# Mutating a nanobody against a Flavobacteriaceae plasmid stabilization protein

The target was a plasmid stabilization protein from Flavobacteriaceae.

Target sequence: MSLEVSWTTLAKLTYYEEIDFIDLKWNLQEIEKFVLLVEDFVQRMSTGIVVGKTYPNHNIKSIVISEQTTVFYREYPHKNEISLLLFWNNQKDSATLKRILKRL

Starting nanobody, numbered sequentially along the chain: EVKLVESGGGLVQPGGSLRLSCAASGFEYRILQMAWYRQTPGKQRDLVADIRLRGGTNYGDSVKGRFTISRDNTKNTVYLQMNSLKPEDTAVYYCTAKYLDMDNPTTLFKSWGQGTQVTVSS

The two are predicted to dock like this:
């Protein structure tokens, strides 16, 4: 059982924003750890192991992958696909998150 | 794959200067770090200097104070200004990059250039 995991343009951009944040505050080694953490998360999603929280308004699920980062995604069970929508920094404004999710 | 092209190597007298350049091609990649390594025959490659995406630098002990790494943000090009050159600096100098590919965002890649010879001899 294998699910196809894809990334939207917004997911890639926000992932890179998280990498830029880590580079600014820490170092390359912490970037490498984050890249591996996300790789492991994507691998677990492709096997169907991941269990996220459901958001009522948008058929969107979320899962916290670290103290700093929450991933939002959408499932397409009829296609055996998952689409990553957003990498969110947990310290950012919750009103901004709600506006972003509404447009997805 | 990121392609790296070094230039600026050559023969120079002790006390002289050289400036190495390394141009990275591949606009669909996010380069996290570029670095210079050097290798003499029979030895492993040693870190000379590195520079991160946001400008942080690191230097090997033997070159600190004499060499300066810099980056032109507009050209994906890194430079190594080498001053006060010594015979011990004679080596092949390799440029390298660590980067992410937009099509494989969670895979960290590394590319090496072909190298440029620096020879410091009286």
């Amino acid at each position: 059982m294998s699910l196809e995991v894809s990334w939207t343009t917004l997911a890639k951009l926000t992932y890179y924003e998280e990498i830029d944040f880590i580079d600014l505050k820490w170092n390359l080694q912490e970037i490498e750890k984050f890249v591996l953490l996300v790789e492991d998360f994507v691998q677990r999603m492709s096997t169907g192991i991941v269990v996220g929280k459901t958001y009522p308004n948008h058929n969107i699920k979320s899962i916290v992958i670290s103290e700093q980062t929450t991933v939002f995604y959408r499932e397409y069970p009829h296609k055996n696909e998952i689409s990553l929508l957003l990498f969110w920094n947990n310290q950012k404004d919750s009103a901004t998150l709600k506006r972003i999710l509404k447009r997805l | 794959e990121v392609k790296l092209v070094e230039s600026g190597g050559g023969l120079v007298q002790p006390g002289g200067s050289l400036r190495l350049s390394c141009a990275a091609s591949g606009f669909e990649y996010r380069i996290l770090q570029m670095a210079w390594y050097r290798q003499t025959p029979g030895k492993q490659r040693d870190l000379v200097a590195d520079i991160r995406l946001r400008g942080g630098t690191n230097y090997g002990d033997s070159v600190k104070g004499r060499f300066t790494i810099s980056r032109d943000n507009t050209k994906n090009t890194v430079y190594l200004q080498m001053n006060s050159l010594k015979p011990e600096d004679t080596a092949v100098y390799y440029c390298t990059a660590k980067y992410l590919d937009m099509d494989n965002p969670t895979t960290l890649f590394k590319s090496w250039g072909q190298g440029t010879q620096v020879t410091v001899s009286s």

All structures and outcomes described here were predicted by a model, and none was measured in an experiment.

## R52L/R54S/L100G

In the starting binder, the first template, R52 of CDR2 formed a salt bridge with target D23, and the R54 backbone hydrogen-bonded to the same aspartate. L100 of CDR3 lay against target Y16 and V35. Computed against the template, this candidate was negative for binding.

S54 added hydrogen bonds to target D23, but L52 could not pair with its charge, and G100 left V35 and only grazed Y16. The lost salt bridge and hydrophobic packing probably outweighed anything the serine offered.

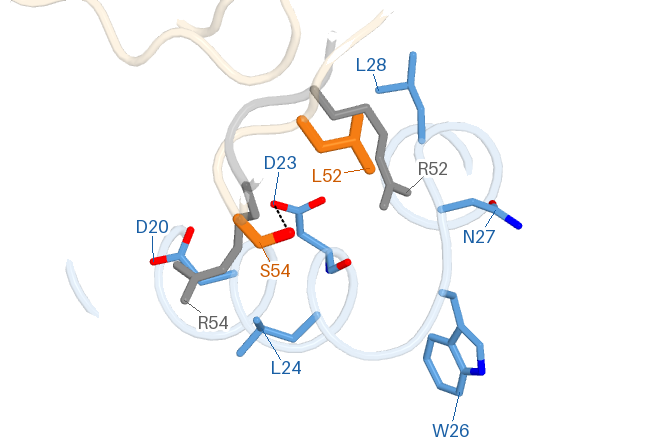
R52L and R54S near target D23, L24, N27 and L28, with old side chains in gray, new ones in orange and target residues in blue. Only one of the repeated predictions is pictured each time, with dashes for its possible hydrogen bonds; the text counts only contacts that most of the models share.

## R30K/T106S

Binder R30, in CDR1, rested on target Y16 and paired with D20, while T106, in CDR3, sat against target W7, V38 and E39. The prediction was essentially no change in affinity, and the template stayed.

Both new residues kept those contacts. Lysine preserved the charge and serine the small hydroxyl side chain, which likely explained the tolerance.

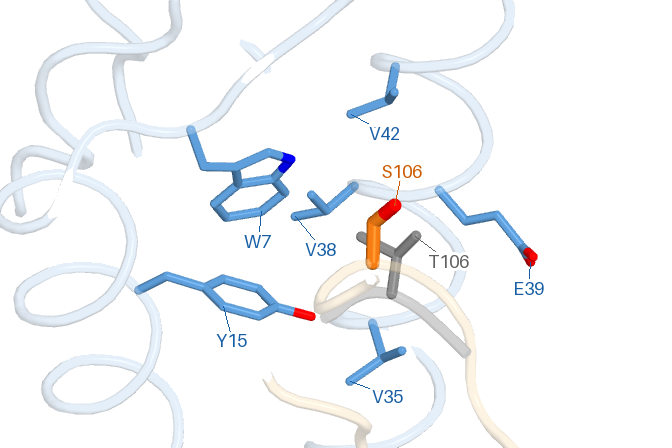
T106S beside target W7, V38 and E39.

## R54K/T106R

These mutations replaced binder R54, whose backbone bonded to target D23, and T106, next to target W7, V38 and E39. Predicted binding was far worse than the template's.

The candidate could not be placed reliably, so there were no contacts to read. Of the two mutations, a long arginine in place of a compact threonine seemed the more disruptive.

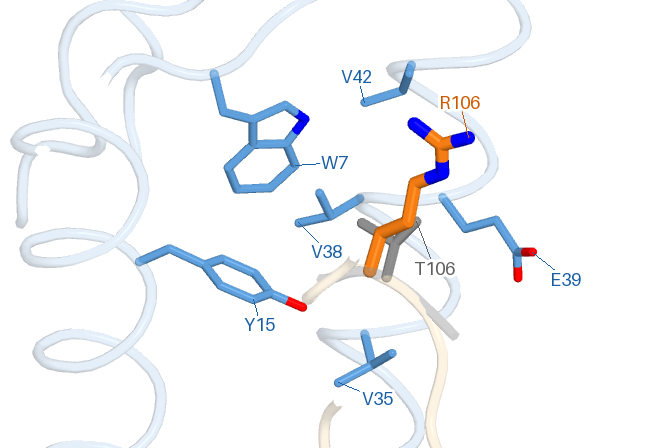
T106R with target W7, V38, E39 and V42.

## R30L/L32W/R52N

Binder R30 and R52 made salt bridges to target D20 and D23, and L32 of CDR1 touched target L28 and I31. In the model, replacing all three hurt binding badly.

No trustworthy pose emerged. Removing both positive charges from an acidic patch was a plausible cause, as was the bulk of tryptophan.

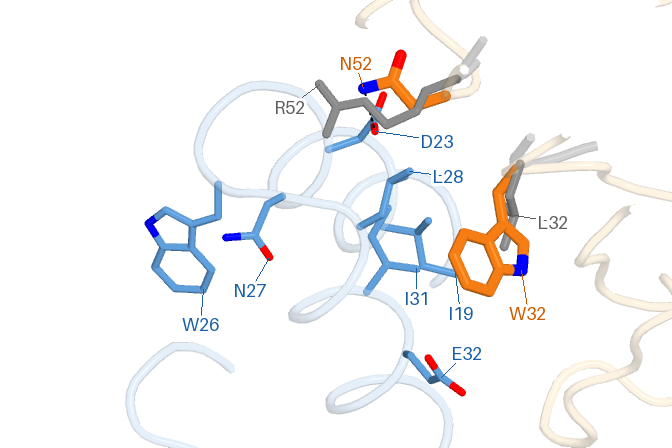
L32W and R52N with target D23, N27, L28 and I31.

## R30Y/M102D

Binder R30 and M102 both leaned on target Y16. The arginine also paired with target D20, and the methionine's backbone, in CDR3, bonded to target K12. The computed effect on binding was positive, and this candidate became the template.

Y30 stayed on target Y16 and hydrogen-bonded to D20. D102 kept its backbone bond and traded packing on Y16 for a salt bridge with K12, while binder L53 settled against target D20 and D23. The new charge pair was an attractive explanation, although neither mutation was tested alone.

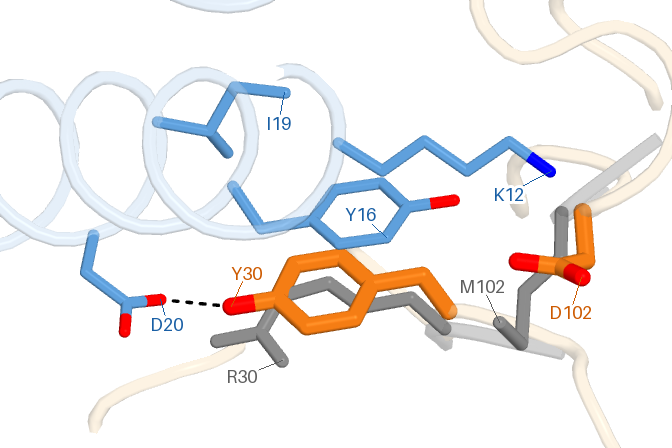
R30Y and M102D beside target K12, Y16 and D20.

## R54T/K98F/L108Y

Binder R54 now lay across target D20, D23 and L24. In CDR3, K98 formed a salt bridge with target E32, which L108 also touched. A loss of affinity was predicted.

T54 added a hydrogen bond to target D23, F98 packed against L28 and E32, and Y108 against E32, V35 and L36. However, the E32 salt bridge was gone, as was the one between binder D102 and target K12. Extra packing apparently did not make up for them.

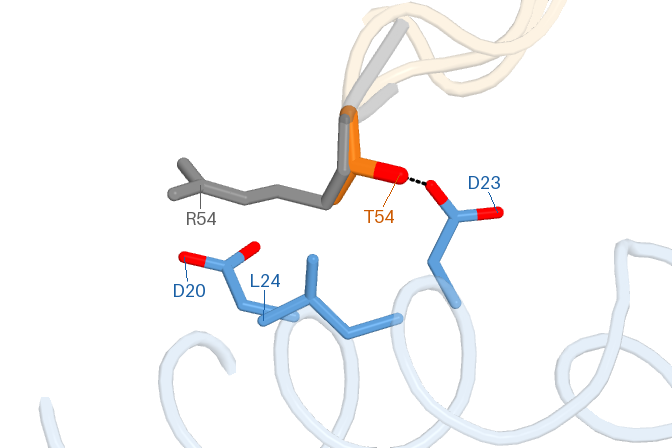
R54T beside target D20, D23 and L24.

## L32P/R54N

Binder L32 contacted target L28 and I31, and R54 covered target D20, D23 and L24. Modelled binding after these mutations was weaker than the template's.

P32 only brushed the leucine's former partners, N54 engaged target D23 alone, and binder L53 came away from both aspartates. Although Y30 picked up target I19, the thinner contact across CDR1 and CDR2 may have accounted for the loss.

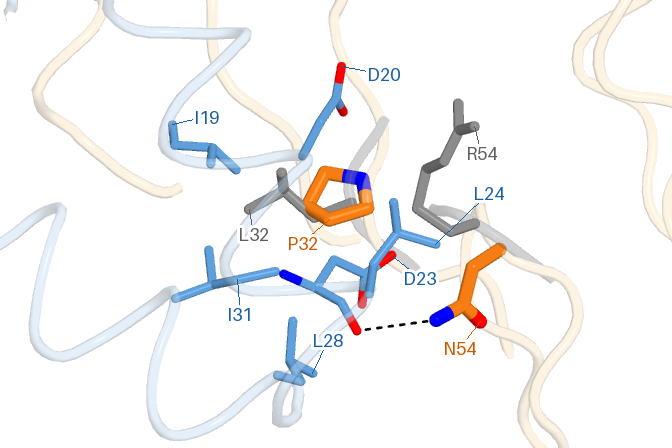
L32P and R54N with target D23, L24, L28 and I31.

## Y30I/D102M

Binder Y30 packed against target Y16 and hydrogen-bonded to D20, and D102 paired with target K12. Introducing isoleucine and restoring the original methionine hurt predicted binding.

Both new side chains touched target Y16, and M102 kept the backbone bond to K12, but the D20 hydrogen bond and K12 salt bridge disappeared. This suggested that the charged residues flanking Y16 were better served by polar partners.

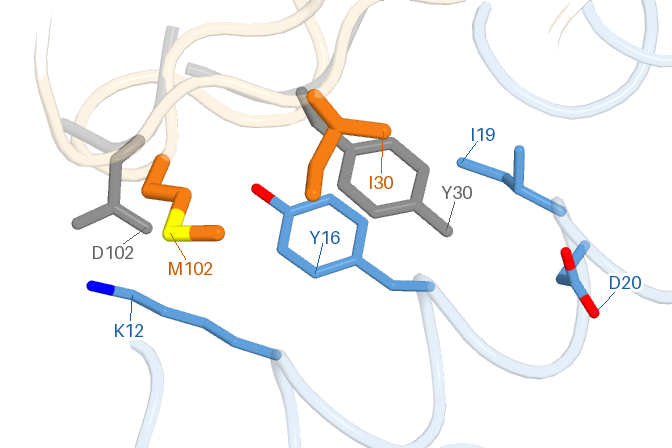
Y30I and D102M near target K12, Y16 and D20.

## R52V/T106M

Binder R52 held target D23 through a salt bridge and a hydrogen bond to its backbone, while T106 met target W7, V38 and E39. Against the template, the computed result was strongly negative.

V52 touched only target L28. M106 kept the threonine's partners and extended to target V42. Losing the hold on D23 was the visible cost, though the larger residue at 106 may have contributed.

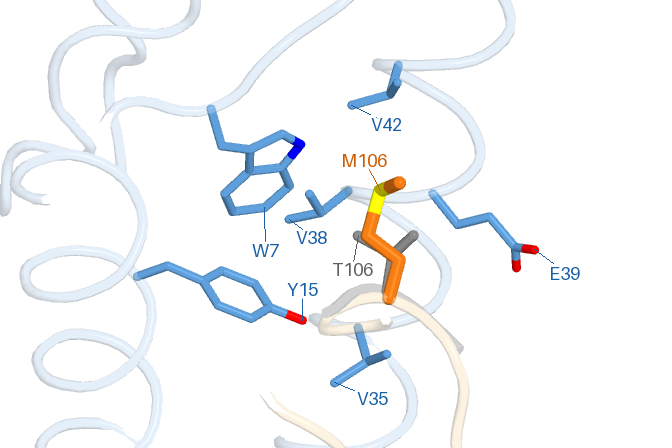
T106M among target W7, V38, E39 and V42.

## K98H/D101I/P105W

In the binder's CDR3, K98 paired with target E32, D101 skimmed Y16, and P105 nestled against W7 and Y15. The model predicted a large loss of affinity.

W105 retained the proline's contacts and added target K12, and I101 found no stable partner. H98 touched target L28 and made no salt bridge, as expected of a mostly neutral side chain. That loss probably mattered, but contacts also shifted at binder L32 and L53, hinting at a wider disturbance.

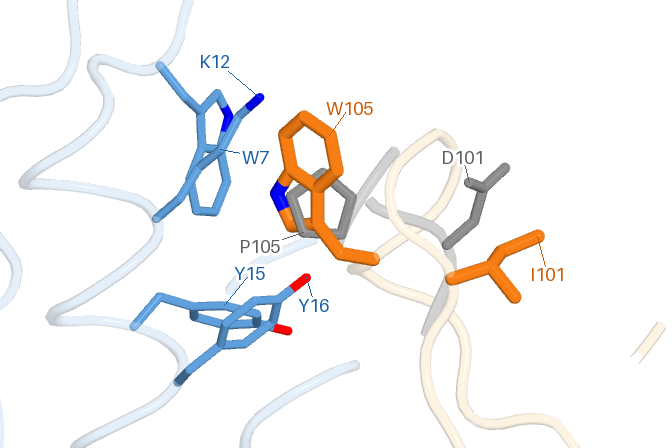
D101I and P105W with target W7, K12, Y15 and Y16.

## R54S/L108I

Binder R54 spanned target D20, D23 and L24 but hydrogen-bonded only through its backbone, and L108 touched target E32. Predicted binding was better than the template's, and both mutations were carried forward.

S54 kept the backbone bond to target D23 and added one from its hydroxyl, while I108 reached target V35 as well as E32. Either could have helped. The result also suggested that R52L or L100G had been the liability when R54S first appeared.

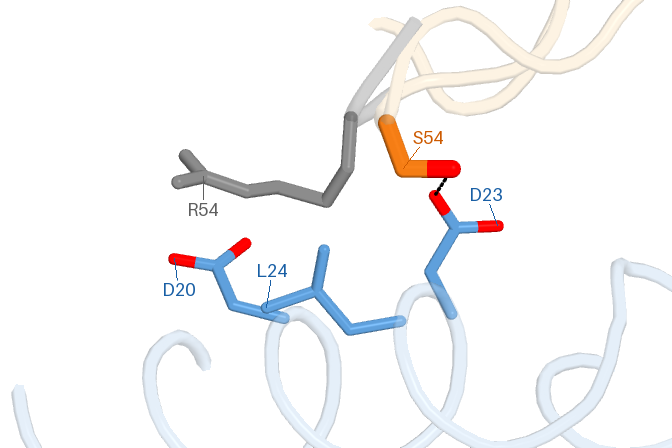
R54S beside target D20, D23 and L24.

## T106R/I108Y

In the new template, binder T106 still faced target W7, V38 and E39, and I108 lay on E32 and V35. Enlarging both severely hurt computed binding.

The model found no dependable arrangement of the complex. Crowding against the target helix seemed likely, since each mutation had already appeared in a weaker candidate.

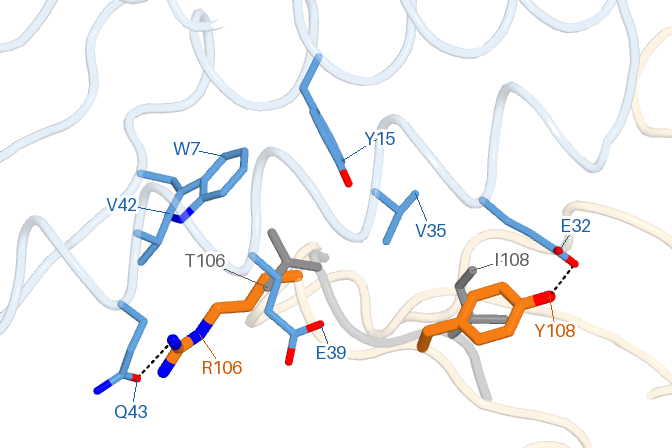
T106R and I108Y with target W7, E32, V35 and E39.

## Y30M/L32I/I108Y

Binder Y30 engaged target Y16 and D20, L32 touched L28 and I31, and I108 touched E32 and V35. The computed comparison with the template was sharply negative.

M30 lost the hydrogen bond to target D20, I32 lost I31, and Y108 gained a hydrogen bond to E32 but left V35. Binder D102 also let go of target K12, so the mutations appeared to have loosened several parts of the interface together.

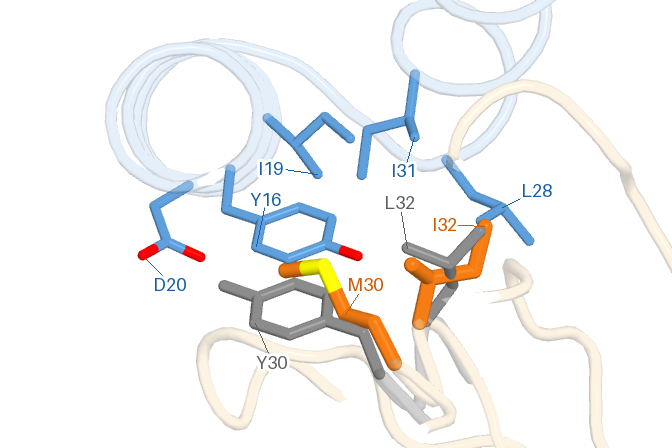
Y30M and L32I near target Y16, D20, L28 and I31.

## L100W/D102Q/T106M

Binder L100 bridged target Y16 and V35, D102 bonded to K12 and Y16, and T106 abutted W7, V38 and E39. The predicted outcome was a steep drop in affinity.

The pose was too uncertain to interpret. Two bulkier side chains may have kept CDR3 from seating, and glutamine lacked the charge to pair with target K12.

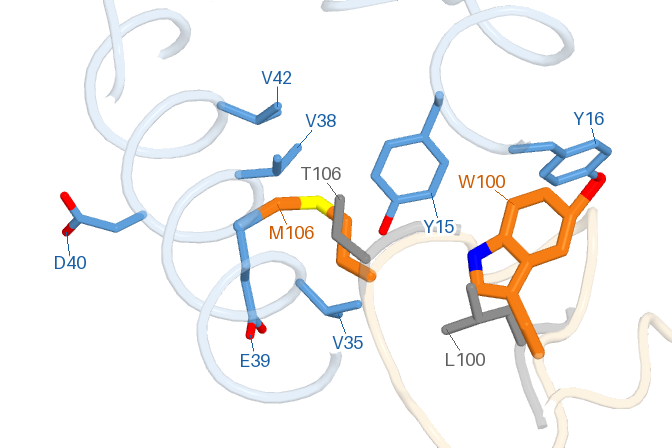
L100W and T106M with target Y15, Y16, V35, V38 and E39.

## Y30L/R52H/T106K

Binder Y30 and R52 made polar contacts with target D20 and D23, respectively, and T106 lay by target W7, V38 and E39. Binding was predicted to fall far below the template's.

Again the model gave no reliable complex. The candidate combined suspected liabilities, with poorer partners for the aspartates and a long side chain at 106. Nearby target E39 apparently did not make lysine a good fit.

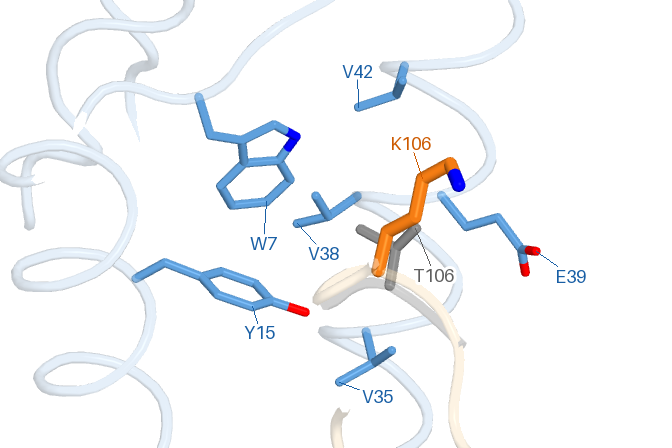
T106K with target W7, V38 and E39.

## P105Y/T106Y

Binder P105 and T106 shared target W7, with the proline also contacting Y15 and the threonine V38 and E39. Placing tyrosines at both positions greatly hurt modelled binding.

Y105 hydrogen-bonded to target K12, while binder D102 lost its bonds to K12 and Y16. Y106 exchanged target V38 for V42. The rings may have displaced the loop, with Y105 competing for the lysine.

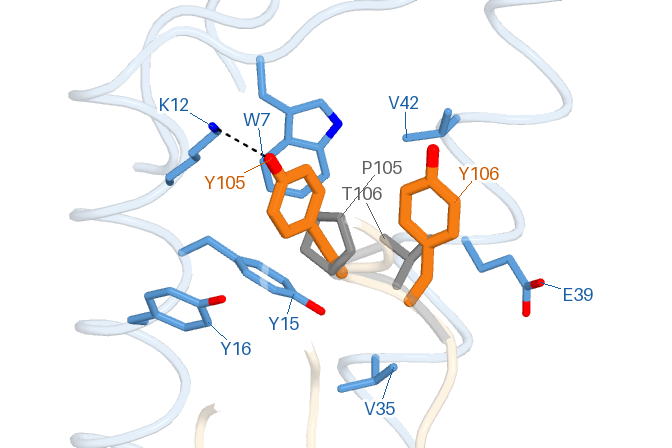
P105Y and T106Y near target W7, K12, Y15, E39 and V42.

## Q33L/L53R/D101L

Binder Q33, in CDR1, touched target L28. L53, in CDR2, lay against target D20 and D23, and D101 hardly reached Y16. The computed effect was positive for binding, and this candidate became the template.

R53 formed a salt bridge with target D20 and bonded to D23 through its own backbone. L33 offered target L28 a hydrophobic partner, L101 remained peripheral, and Y30 gained a hydrogen bond to the backbone of target Y16. Better matching of charge and hydrophobicity was the likely reason, though the contributions were not separated.

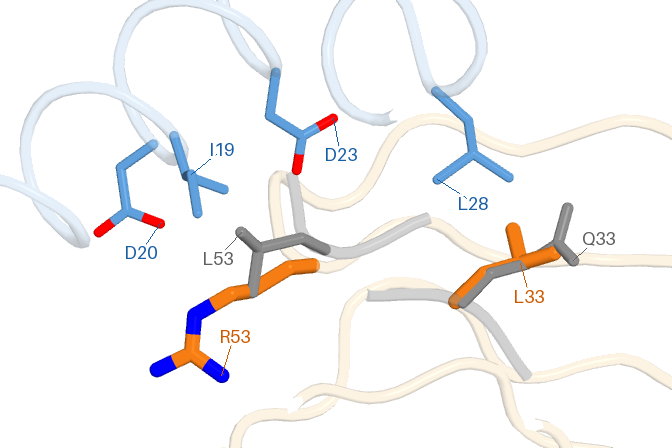
Q33L and L53R with target I19, D20, D23 and L28.

## L32P/K110R

By now binder L32 touched only target I31, and K110 in CDR3 had no lasting target contact. No real change in affinity was predicted, so the template was kept.

P32 made only glancing contact and R110 no steady contact. Binder Y30 lost its bond to the target Y16 backbone but gained packing on I19 and D20. Position 32 seemed to contribute little in this template.

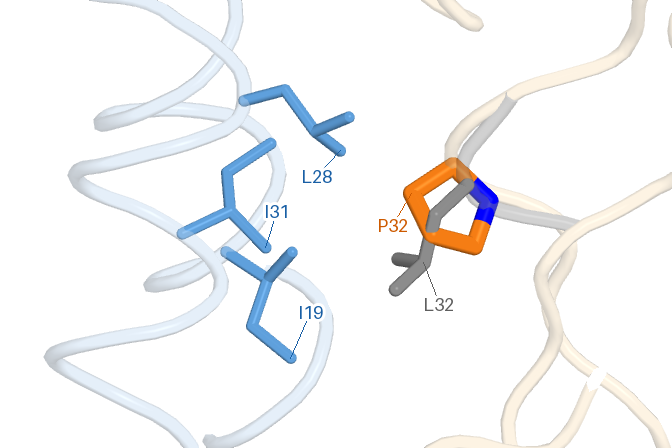
L32P beside target I19, L28 and I31.

## Y29F/D103S

Neither binder Y29, in CDR1, nor D103, in CDR3, consistently touched the target. Predicted binding was on par with the template's, and the mutations were not adopted.

Both replacements also stayed off the interface, which probably explained the result. Binder R53 lost its backbone bond to target D23 without evident cost.

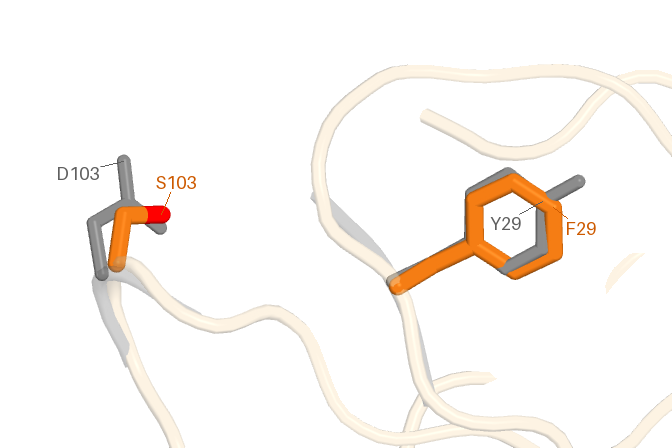
Y29F and D103S, with no target residue near enough to draw.

## The final design and what the target favored

The best design combined R30Y/M102D, R54S/L108I and Q33L/L53R/D101L. It was predicted to bind far better than the starting nanobody, with a confidently modelled interface.

Final sequence: EVKLVESGGGLVQPGGSLRLSCAASGFEYYILLMAWYRQTPGKQRDLVADIRRSGGTNYGDSVKGRFTISRDNTKNTVYLQMNSLKPEDTAVYYCTAKYLLDDNPTTIFKSWGQGTQVTVSS

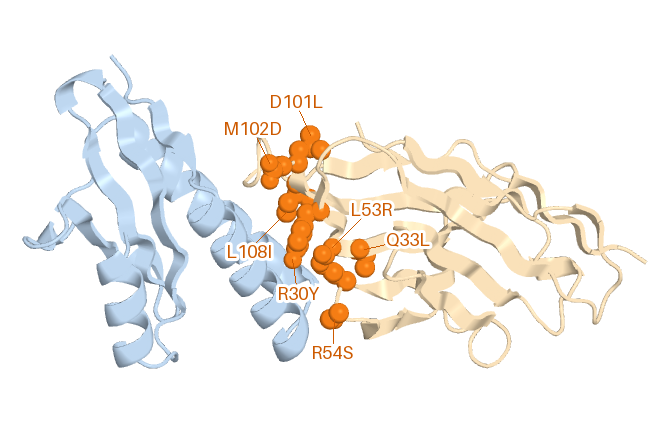
The final complex, with the target in pale blue, the binder in pale orange and side chains that differ from the start as orange spheres.

The predictions favored complementary partners for the target's charges: binder R53 for D20, R52 for D23, K98 for E32 and D102 for K12. Hydroxyl groups reinforced the acidic patch, with binder S54 bonding to D23 and Y30 to D20 while resting on Y16.

Around these, they favored modestly sized packing residues: binder L33 on target L28, L100 on Y16 and V35, I108 on E32 and V35, and P105 on W7 and Y15. Binder position 106 suited a small threonine or serine, while 29, 103 and 110 tolerated the mild changes tried.

They argued against removing the salt bridges at binder 52, 98 and 102, placing nonpolar aliphatic residues at 30, using glycine or tryptophan at 100, or putting aromatic rings at 105 or 108. Every candidate that enlarged 106 was predicted to bind far worse. Because mutations always came in groups, these preferences remained inferences, firmest where several candidates agreed.